# Shaping a nanobody to a helical face of a plasmid stabilization protein

The site on this target, a plasmid stabilization system protein from Cyanobacteriota, poses a problem of mixed chemistry. Its surface is mostly helical, and leucine, valine and other nonpolar side chains lie alongside an arginine, an asparagine and a glutamate. A binder has to cover the greasy parts without stranding the polar groups, which give up water when buried. Every structure and every effect on binding described here comes from computation, not experiment.

Target sequence: MNYRLIIKDRATQDLRLLANYILVNGNSDVAVKFLNAAEMTFVQLQKTPGMGKVTQLVVSSLGKIRQWRIKDFQDYLIFYRIEDTTVEILRVFHGARDIADVLSELDEEL

Starting nanobody: QVQLVESGGGLVQPGRSLRLSCAASGYPFAIIRVAWYRQAPGKQRELVASIDPFGSPNYADSVKGRFTISRDNGKNTVYLQMNSLKPEDTAVYYCNVGVPGYWGQGTQVTVSS

A model of the two together, with the target as the first chain:
């Protein structure tokens, strides 16, 4: 099955903010590795989108939202959905966030 | 669909300058590393310069001090300013984006008297 990959603008913003945080509190090498790892993980999700854990079976307008951790950066979660033959990357959060809060934000944003 | 389009190549005399552009679409440009490669006839493709998402450049030794890579995330475009061009810089120049490995079609640069 060939899926299209769409990375929503908000997910790109999330990644930039998280990477800037890593840059400020670490170094540019780690921040670049984080962004590369996110890209690698997006490619993996594009190939096998069903592998992510379903976080909520139904959100009013969104359907099933899935989550998957960023390779080598296990504290960071990608939230995505499968629409027909498209994998949509919706948000990226640090894993300490309350899942209920994350799902509420996704419903409001989408 | 990801598309990378190079432009700005041409025929120039030694010592002159060219500015190459790589316009990207269909991918989140602001979070990716972008690189310029070149391939001369009969040779392997080689890295010329790269720039990370934070604007930090890296250069091949053969072009240091003559070429400058930069990026404009607002225009989803990477530039290669090539000064003091030499005949040895003659090649097809390709734009490449990081982990997915997307390539443009290339733009010809010819430096000849």
């Amino acid at each position: 099955m060939n899926y299209r990959l769409i990375i929503k603008d908000r997910a790109t913003q999330d990644l930039r903010l998280l990477a800037n945080y890593i840059l400020v509190n670490g170094n540019s090498d780690v921040a670049v590795k984080f962004l590369n790892a996110a890209e690698m993980t997006f490619v993996q999700l594009q190939k096998t989108p069903g592998m992510g854990k379903v976080t909520q079976l139904v959100v009013s307008s969104l359907g099933k939202i899935r989550q998957w951790r960023i390779k080598d950066f296990q504290d960071y979660l990608i939230f995505y959905r499968i629409e027909d033959t498209t994998v949509e990357i919706l948000r990226v959060f640090h894993g300490a966030r309350d899942i209920a809060d994350v799902l509420s934000e996704l419903d409001e944003e989408l | 669909q990801v598309q990378l389009v190079e432009s700005g190549g041409g025929l120039v005399q030694p010592g002159r300058s060219l500015r190459l552009s790589c316009a990207a679409s269909g991918y989140p440009f602001a979070i990716i590393r972008v690189a310029w490669y070149r391939q001369a006839p009969g040779k392997q493709r080689e890295l010329v310069a790269s720039i990370d998402p934070f604007g930090s450049p890296n250069y091949a030794d053969s072009v240091k001090g003559r070429f400058t890579i930069s990026r404009d995330n607002g225009k989803n475009t990477v530039y290669l300013q090539m000064n003091s061009l030499k005949p040895e810089d003659t090649a097809v120049y390709y734009c490449n984006v990081g982990v997915p490995g997307y390539w443009g079609q290339g733009t010809q640069v010819t430096v000849s008297s």

Numbering runs sequentially along each chain, not by an antibody scheme. At the outset, the binder's CDR1 loop places Y27, P28, A30 and I31 against target I7, T12, L15, R16, L35 and E39. In CDR2, D52, P53 and F54 gather around target V32 and L35, while V99 in CDR3 lies against target N36, E39 and M40. All changes are to the binder, and each variant is built on and compared with the running best, initially the starting nanobody.

Variant 1. Against the target, the Y27K+A30Q variant is predicted to perform far worse than the running best. In CDR1, Y27 rests on target I7 and hydrogen-bonds to target E39, while A30 meets target R16. Lysine might seem a natural partner for glutamate, but it lacks tyrosine's flat packing surface, and glutamine adds bulk at position 30. The variant has no reliable modelled pose, and either change could be responsible.

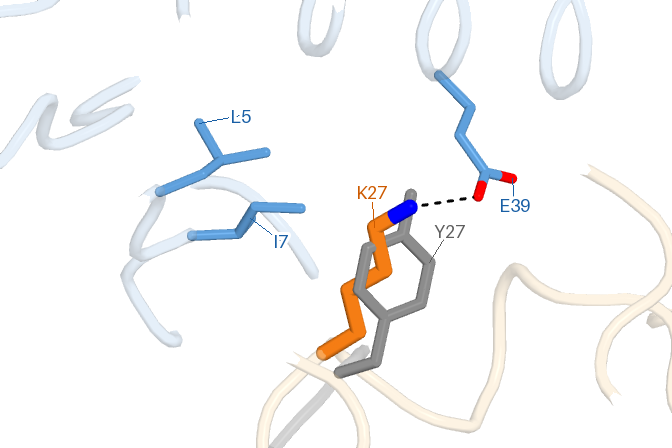
Y27K near target L5, I7 and E39, with the old side chain in gray, the new one in orange and target residues in blue. Dashes in these pictures mark polar contacts in a single prediction; some don't hold up in repeat predictions, and the text doesn't count them.

Variant 2. The sequence containing P100V is predicted to bind more tightly. In CDR3, P100 only grazes target E39, whereas V100 settles against target V43. This new nonpolar contact is a plausible source of the gain, and replacing proline also frees a backbone NH for hydrogen bonding. The variant becomes the running best.

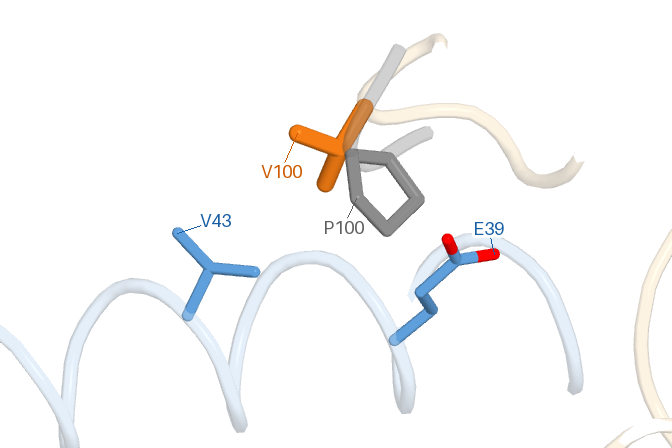
P100V beside target E39 and V43.

Variant 3. For predicted binding, P53L+F54Y+G98S is very harmful. Binder P53 contacts target L35 and makes a backbone hydrogen bond to target R16. Its neighbor F54 covers a nonpolar patch of target A19, L23, A31, V32 and L35, while binder G98 brushes target E39. Loosening CDR2 or bringing a hydroxyl to that patch could be costly, but no dependable pose emerges to show which change matters.

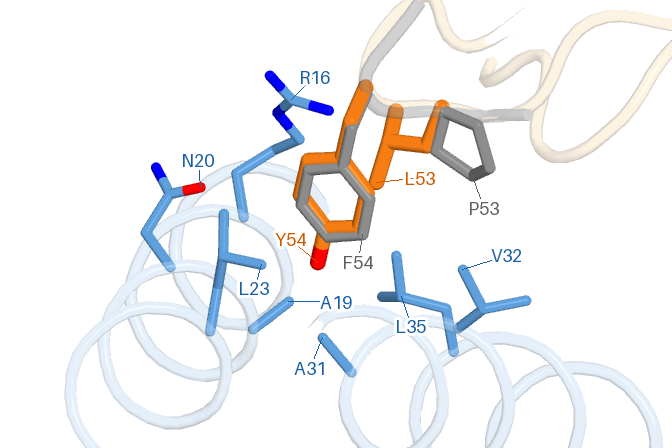
F54Y and P53L, laid onto the earlier design's pose, near target R16, A19, L23, V32 and L35.

Variant 4. Owing to D52W+V99Y, the modelled complex weakens sharply. Binder D52 sits against target V32, and binder V99 lies on target N36, E39 and M40, with a backbone hydrogen bond to E39. Both replacements are large aromatics at positions already touching the target. Crowding is a reasonable guess, though the variant cannot be placed with confidence.

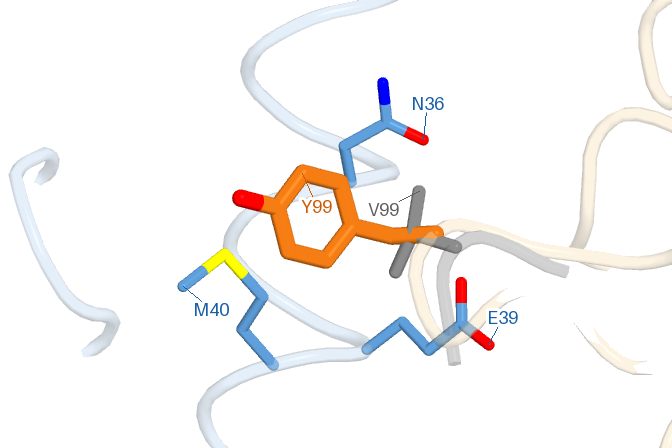
V99Y beside target N36, E39 and M40.

Variant 5. With P28F+P53G installed, the nanobody is expected to be a far inferior binder. Binder P28 nestles against target I7 and T12, and binder P53 against target L35. Proline restricts the backbone as well as offering a small nonpolar surface, so removing both may loosen CDR1 and CDR2 at once. The resulting pose is too uncertain to test that idea.

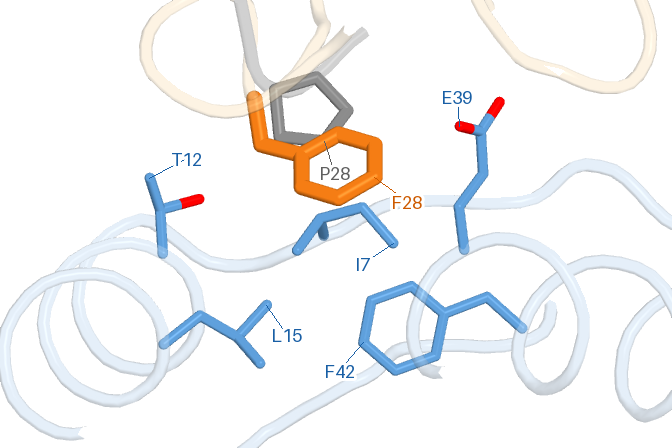
P28F near target I7, T12, L15, E39 and F42.

Variant 6. The P28N+V99I variant is predicted to perform much worse than the running best. Asparagine puts a polar amide where binder P28 meets target I7, and isoleucine adds one carbon where binder V99 meets target N36, E39 and M40. No convincing pose remains, and this pairing cannot tell us whether the mild change at position 99 would be tolerated alone.

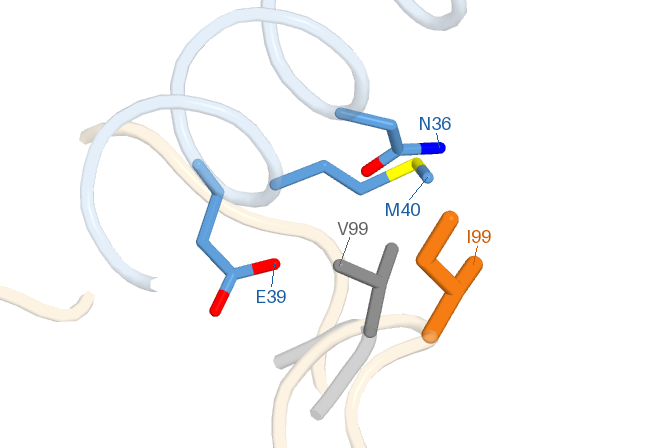
V99I beside target N36, E39 and M40.

Variant 7. The sequence containing Y27T+I32T+F54G is predicted to bind far more loosely. It removes the binder's Y27 ring from target E39 and its F54 ring from the patch around target L23 and L35. Binder I32, in only marginal contact with target E39, becomes polar. Losing so much nonpolar surface probably matters, although the model finds no settled arrangement to inspect.

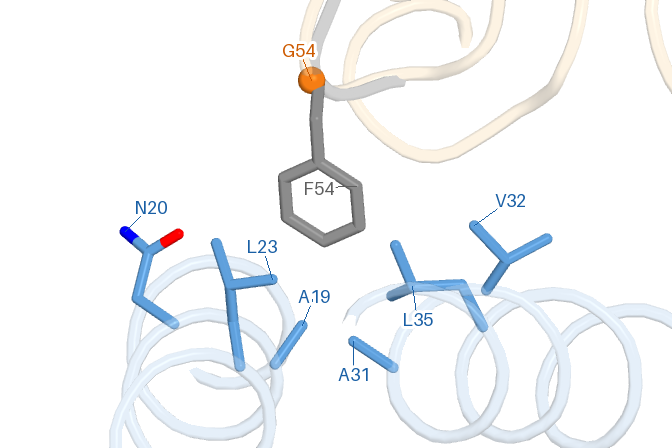
F54G, laid onto the earlier design's pose, near target A19, L23, A31, V32 and L35.

Variant 8. Y27D+I31T+D52S is strongly harmful to computed binding. Aspartate brings a negative charge to the position that hydrogen-bonds to target E39. Threonine makes binder position 31 smaller and more polar where it meets target L15, R16 and L35, and serine trims the residue facing target V32. Repulsion and lost packing are both plausible, but there is no trustworthy pose.

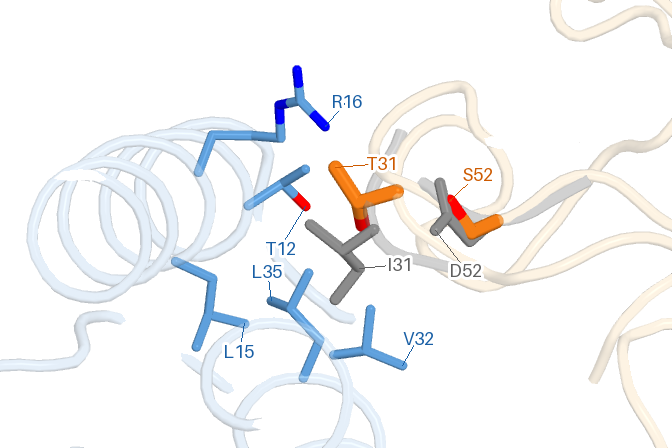
I31T and D52S, laid onto the earlier design's pose, near target T12, L15, R16, V32 and L35.

Variant 9. Owing to V99T, the predicted complex weakens. Threonine has nearly valine's shape, with a hydroxyl replacing one methyl. It keeps the backbone hydrogen bond to target E39 and the contact with target M40, and trades packing on target N36 and E39 for hydrogen bonds to both. Extra hydrogen bonds need not help, since polar groups must shed water to form them. Valine's nonpolar contact appears to be worth more here.

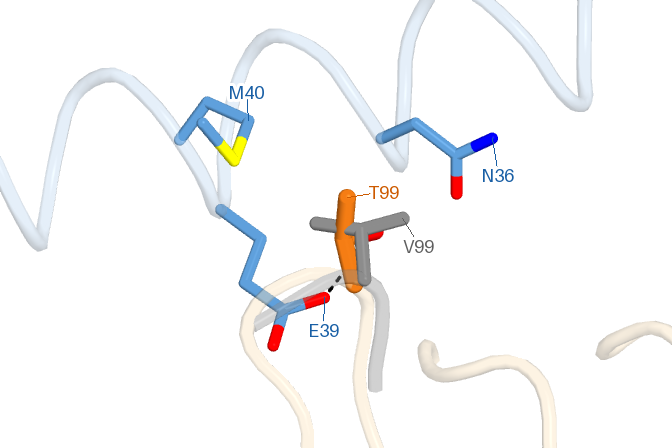
V99T beside target N36, E39 and M40.

Variant 10. With P53S+F54Y installed, the nanobody is predicted to be a much poorer binder. Both changes put hydroxyls into CDR2, where P53 and F54 cover target L35 and its nonpolar neighbors, and serine also removes proline's stiffness. The pose is unreliable. As in variant 3, tyrosine arrives together with loss of the proline, so their effects cannot be separated.

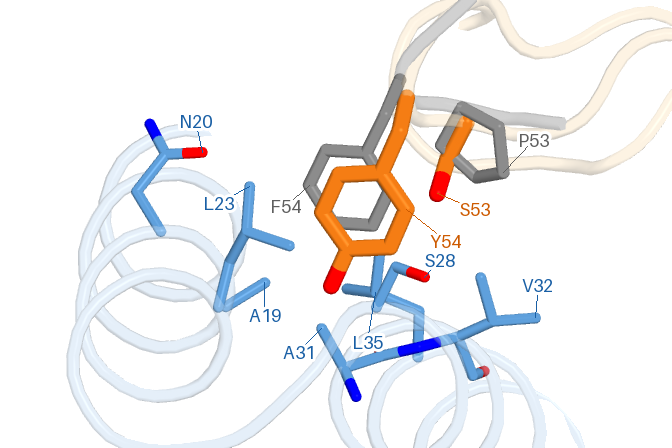
F54Y and P53S, laid onto the earlier design's pose, near target A19, L23, A31, V32 and L35.

Variant 11. The P28Y+A30L+I31W variant falls far below the running best in predicted binding. All three CDR1 residues grow: P28 against target I7 and T12, A30 against target R16, and I31 against target L15, R16 and L35. No credible pose results, perhaps because the loop lies too close to the target to accept this much bulk.

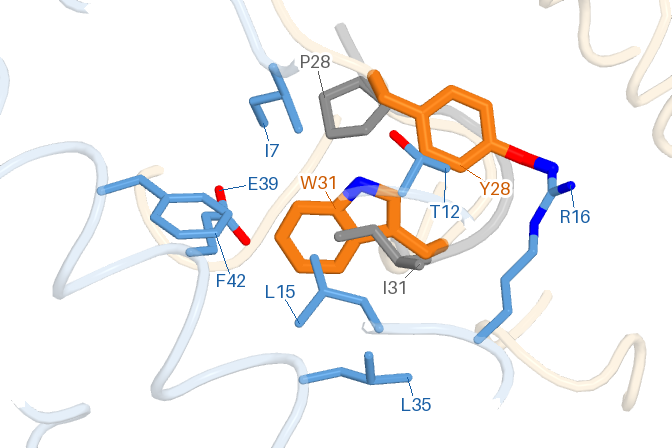
I31W and P28Y near target I7, T12, L15, R16 and L35.

Variant 12. The sequence containing A30S+I31L is expected to bind more tightly. Binder S30 only skims target T12 and R16, giving up alanine's packing and backbone hydrogen bond with R16. Binder L31 keeps target L15 and R16 but exchanges L35 for T12. Nearby, binder Y27 loses its hydrogen bond to target E39 and packs against target I7 and F42. CDR1 may be seated better overall, though these trades do not clearly explain the gain. Both changes enter the running best.

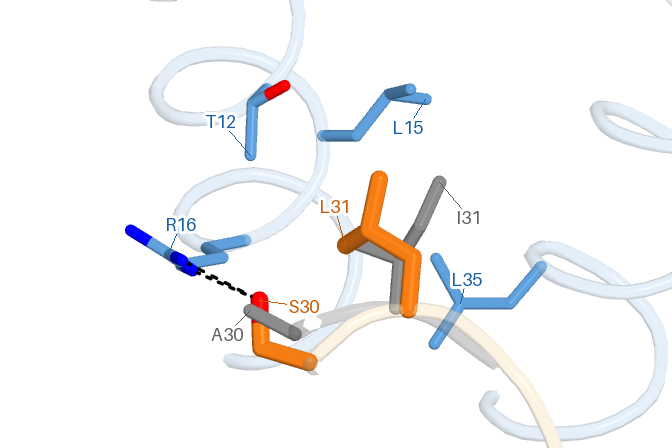
I31L and A30S near target T12, L15, R16 and L35.

Variant 13. For predicted binding, L31V+I32V+V34A is beneficial. Binder V31 holds target T12, L15 and R16 and recovers L35. Binder V32 rests on target E39, which isoleucine hardly reached, while binder position 34 makes no lasting target contact before or after. Binder Y27 regains its hydrogen bond to target E39 and leaves F42. Smaller side chains may let CDR1 fit more snugly, but no single change can take the credit. This becomes the running best.

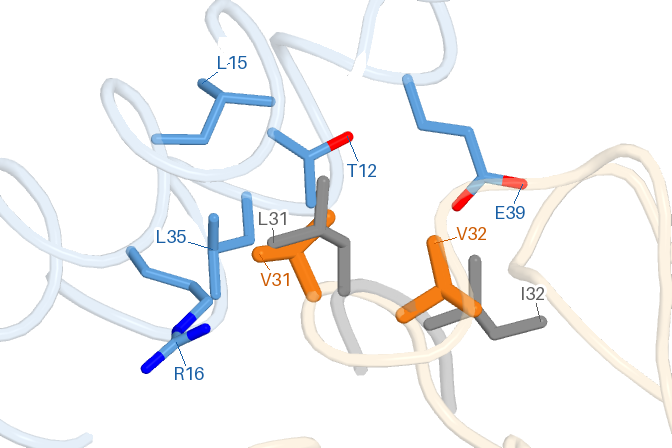
L31V and I32V near target T12, L15, R16, L35 and E39.

Variant 14. Owing to P28L+V31I+V99N, the modelled complex weakens greatly. Binder L28 keeps target I7 but swaps T12 for F42, binder I31 also loses target T12, and binder Y27 comes away from target I7. Binder N99 adds hydrogen bonds to target N36 and E39, as threonine did. Isoleucine was workable at position 31 in earlier designs, so suspicion falls more on the lost proline and the polar residue at 99.

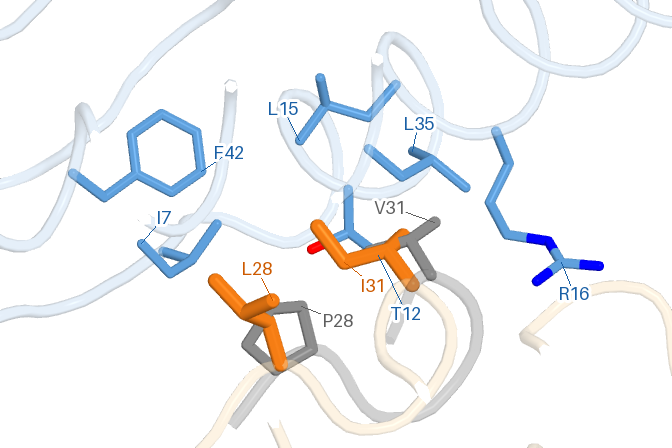
V31I and P28L near target I7, T12, L15, R16, L35 and F42.

Variant 15. With P28T+V99R installed, the nanobody is expected to be a far weaker binder. Binder T28 retains target T12 but loses I7, and binder Y27 stops packing on target E39. Binder R99 keeps valine's contacts and reaches target M40, yet forms no salt bridge with target E39. Poorer CDR1 packing and an unpaired charge could both contribute.

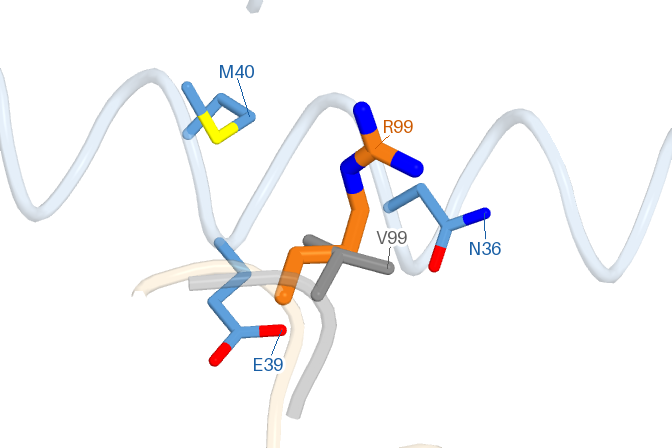
V99R beside target N36, E39 and M40.

Variant 16. Against the target, the P28W+V31F variant is predicted to do far worse than the running best. Binder W28 gives up target T12 and spreads over I7, E39 and F42, while binder F31 touches the same target residues as valine. The contacts alone do not explain so large a drop. The rings may strain a loop better suited to compact residues.

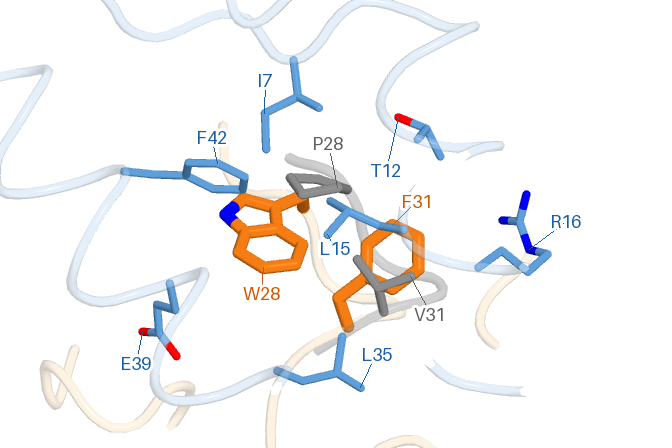
V31F and P28W near target I7, T12, L15, R16, L35, E39 and F42.

Variant 17. The sequence containing D52Y+P53N+F54Y is predicted to bind much more loosely. Binder Y52 stays on target V32 and adds a hydrogen bond to target N36, but binder N53 loses proline's hold on target L35. Binder Y54 hydrogen-bonds to target N20 and keeps target L23 and A31, while leaving V32 and L35. CDR2 thus uncovers target L35, which the new polar contacts apparently cannot offset.

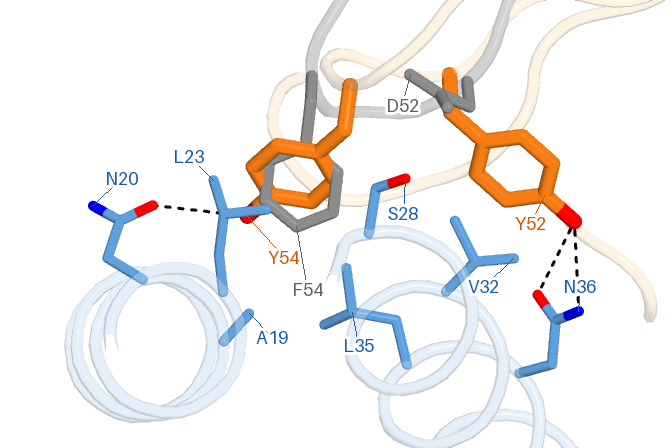
F54Y and D52Y near target N20, L23, V32, L35 and N36.

Variant 18. V32T+G98D is very harmful to predicted binding. Binder T32 retains only a faint contact with target E39, where valine packed, and binder D98 loses even glycine's light touch on that residue. Aspartate may be repelled by the glutamate, or may disturb a backbone shape that glycine permits. The threonine could also contribute.

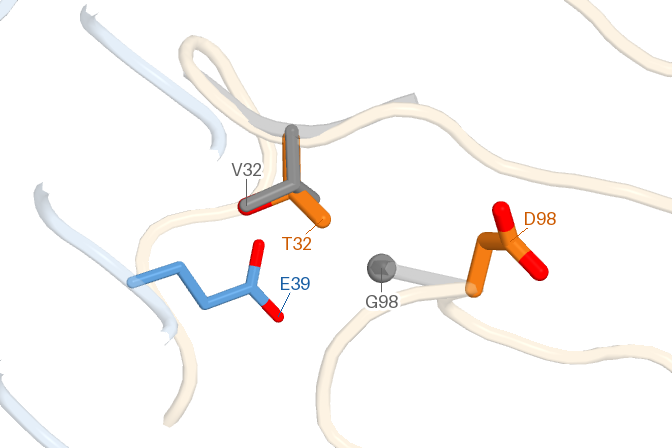
V32T and G98D near target E39.

The best design overall is variant 13, which differs from the start by A30S+I31V+I32V+V34A+P100V. It is predicted to bind far better than the starting nanobody, and its interface is modelled with confidence.

Final sequence: QVQLVESGGGLVQPGRSLRLSCAASGYPFSVVRAAWYRQAPGKQRELVASIDPFGSPNYADSVKGRFTISRDNGKNTVYLQMNSLKPEDTAVYYCNVGVVGYWGQGTQVTVSS

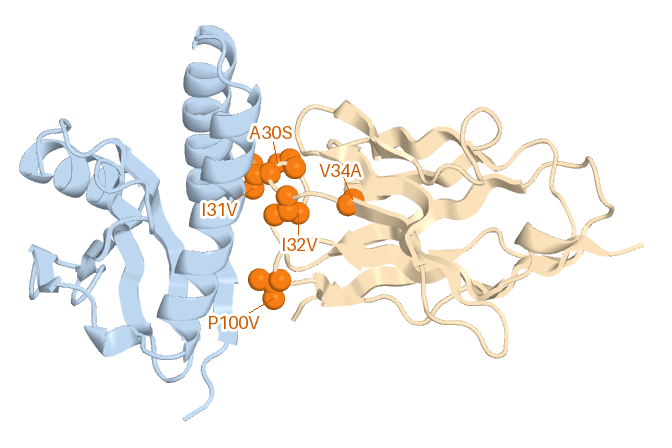
The whole final complex, with the target in pale blue, the binder in pale orange and side chains that differ from the start as orange spheres.

The predictions favor close nonpolar packing from all three loops. In CDR1, they favor tyrosine at 27 to contact target I7 and hydrogen-bond to target E39, and proline at 28 against target I7 and T12. A compact aliphatic residue suits position 31, where valine spans target T12, L15, R16 and L35, and another valine at 32 rests on target E39. In CDR2, they favor keeping D52 against target V32, with P53 and F54 covering the patch around target L23 and L35. In CDR3, they favor valine at both 99 and 100, packing along target N36, E39 and V43 and using the backbone to hydrogen-bond to E39.

The predictions disfavor bulky aromatics at binder positions 28 and 31, loss of proline at 28 or 53, acidic side chains near target E39, and trading nonpolar contact for side-chain hydrogen bonds. Only the preferences for valine over proline at 100 and over threonine at 99 rest on single changes. The others are inferred from changes made together and deserve more caution.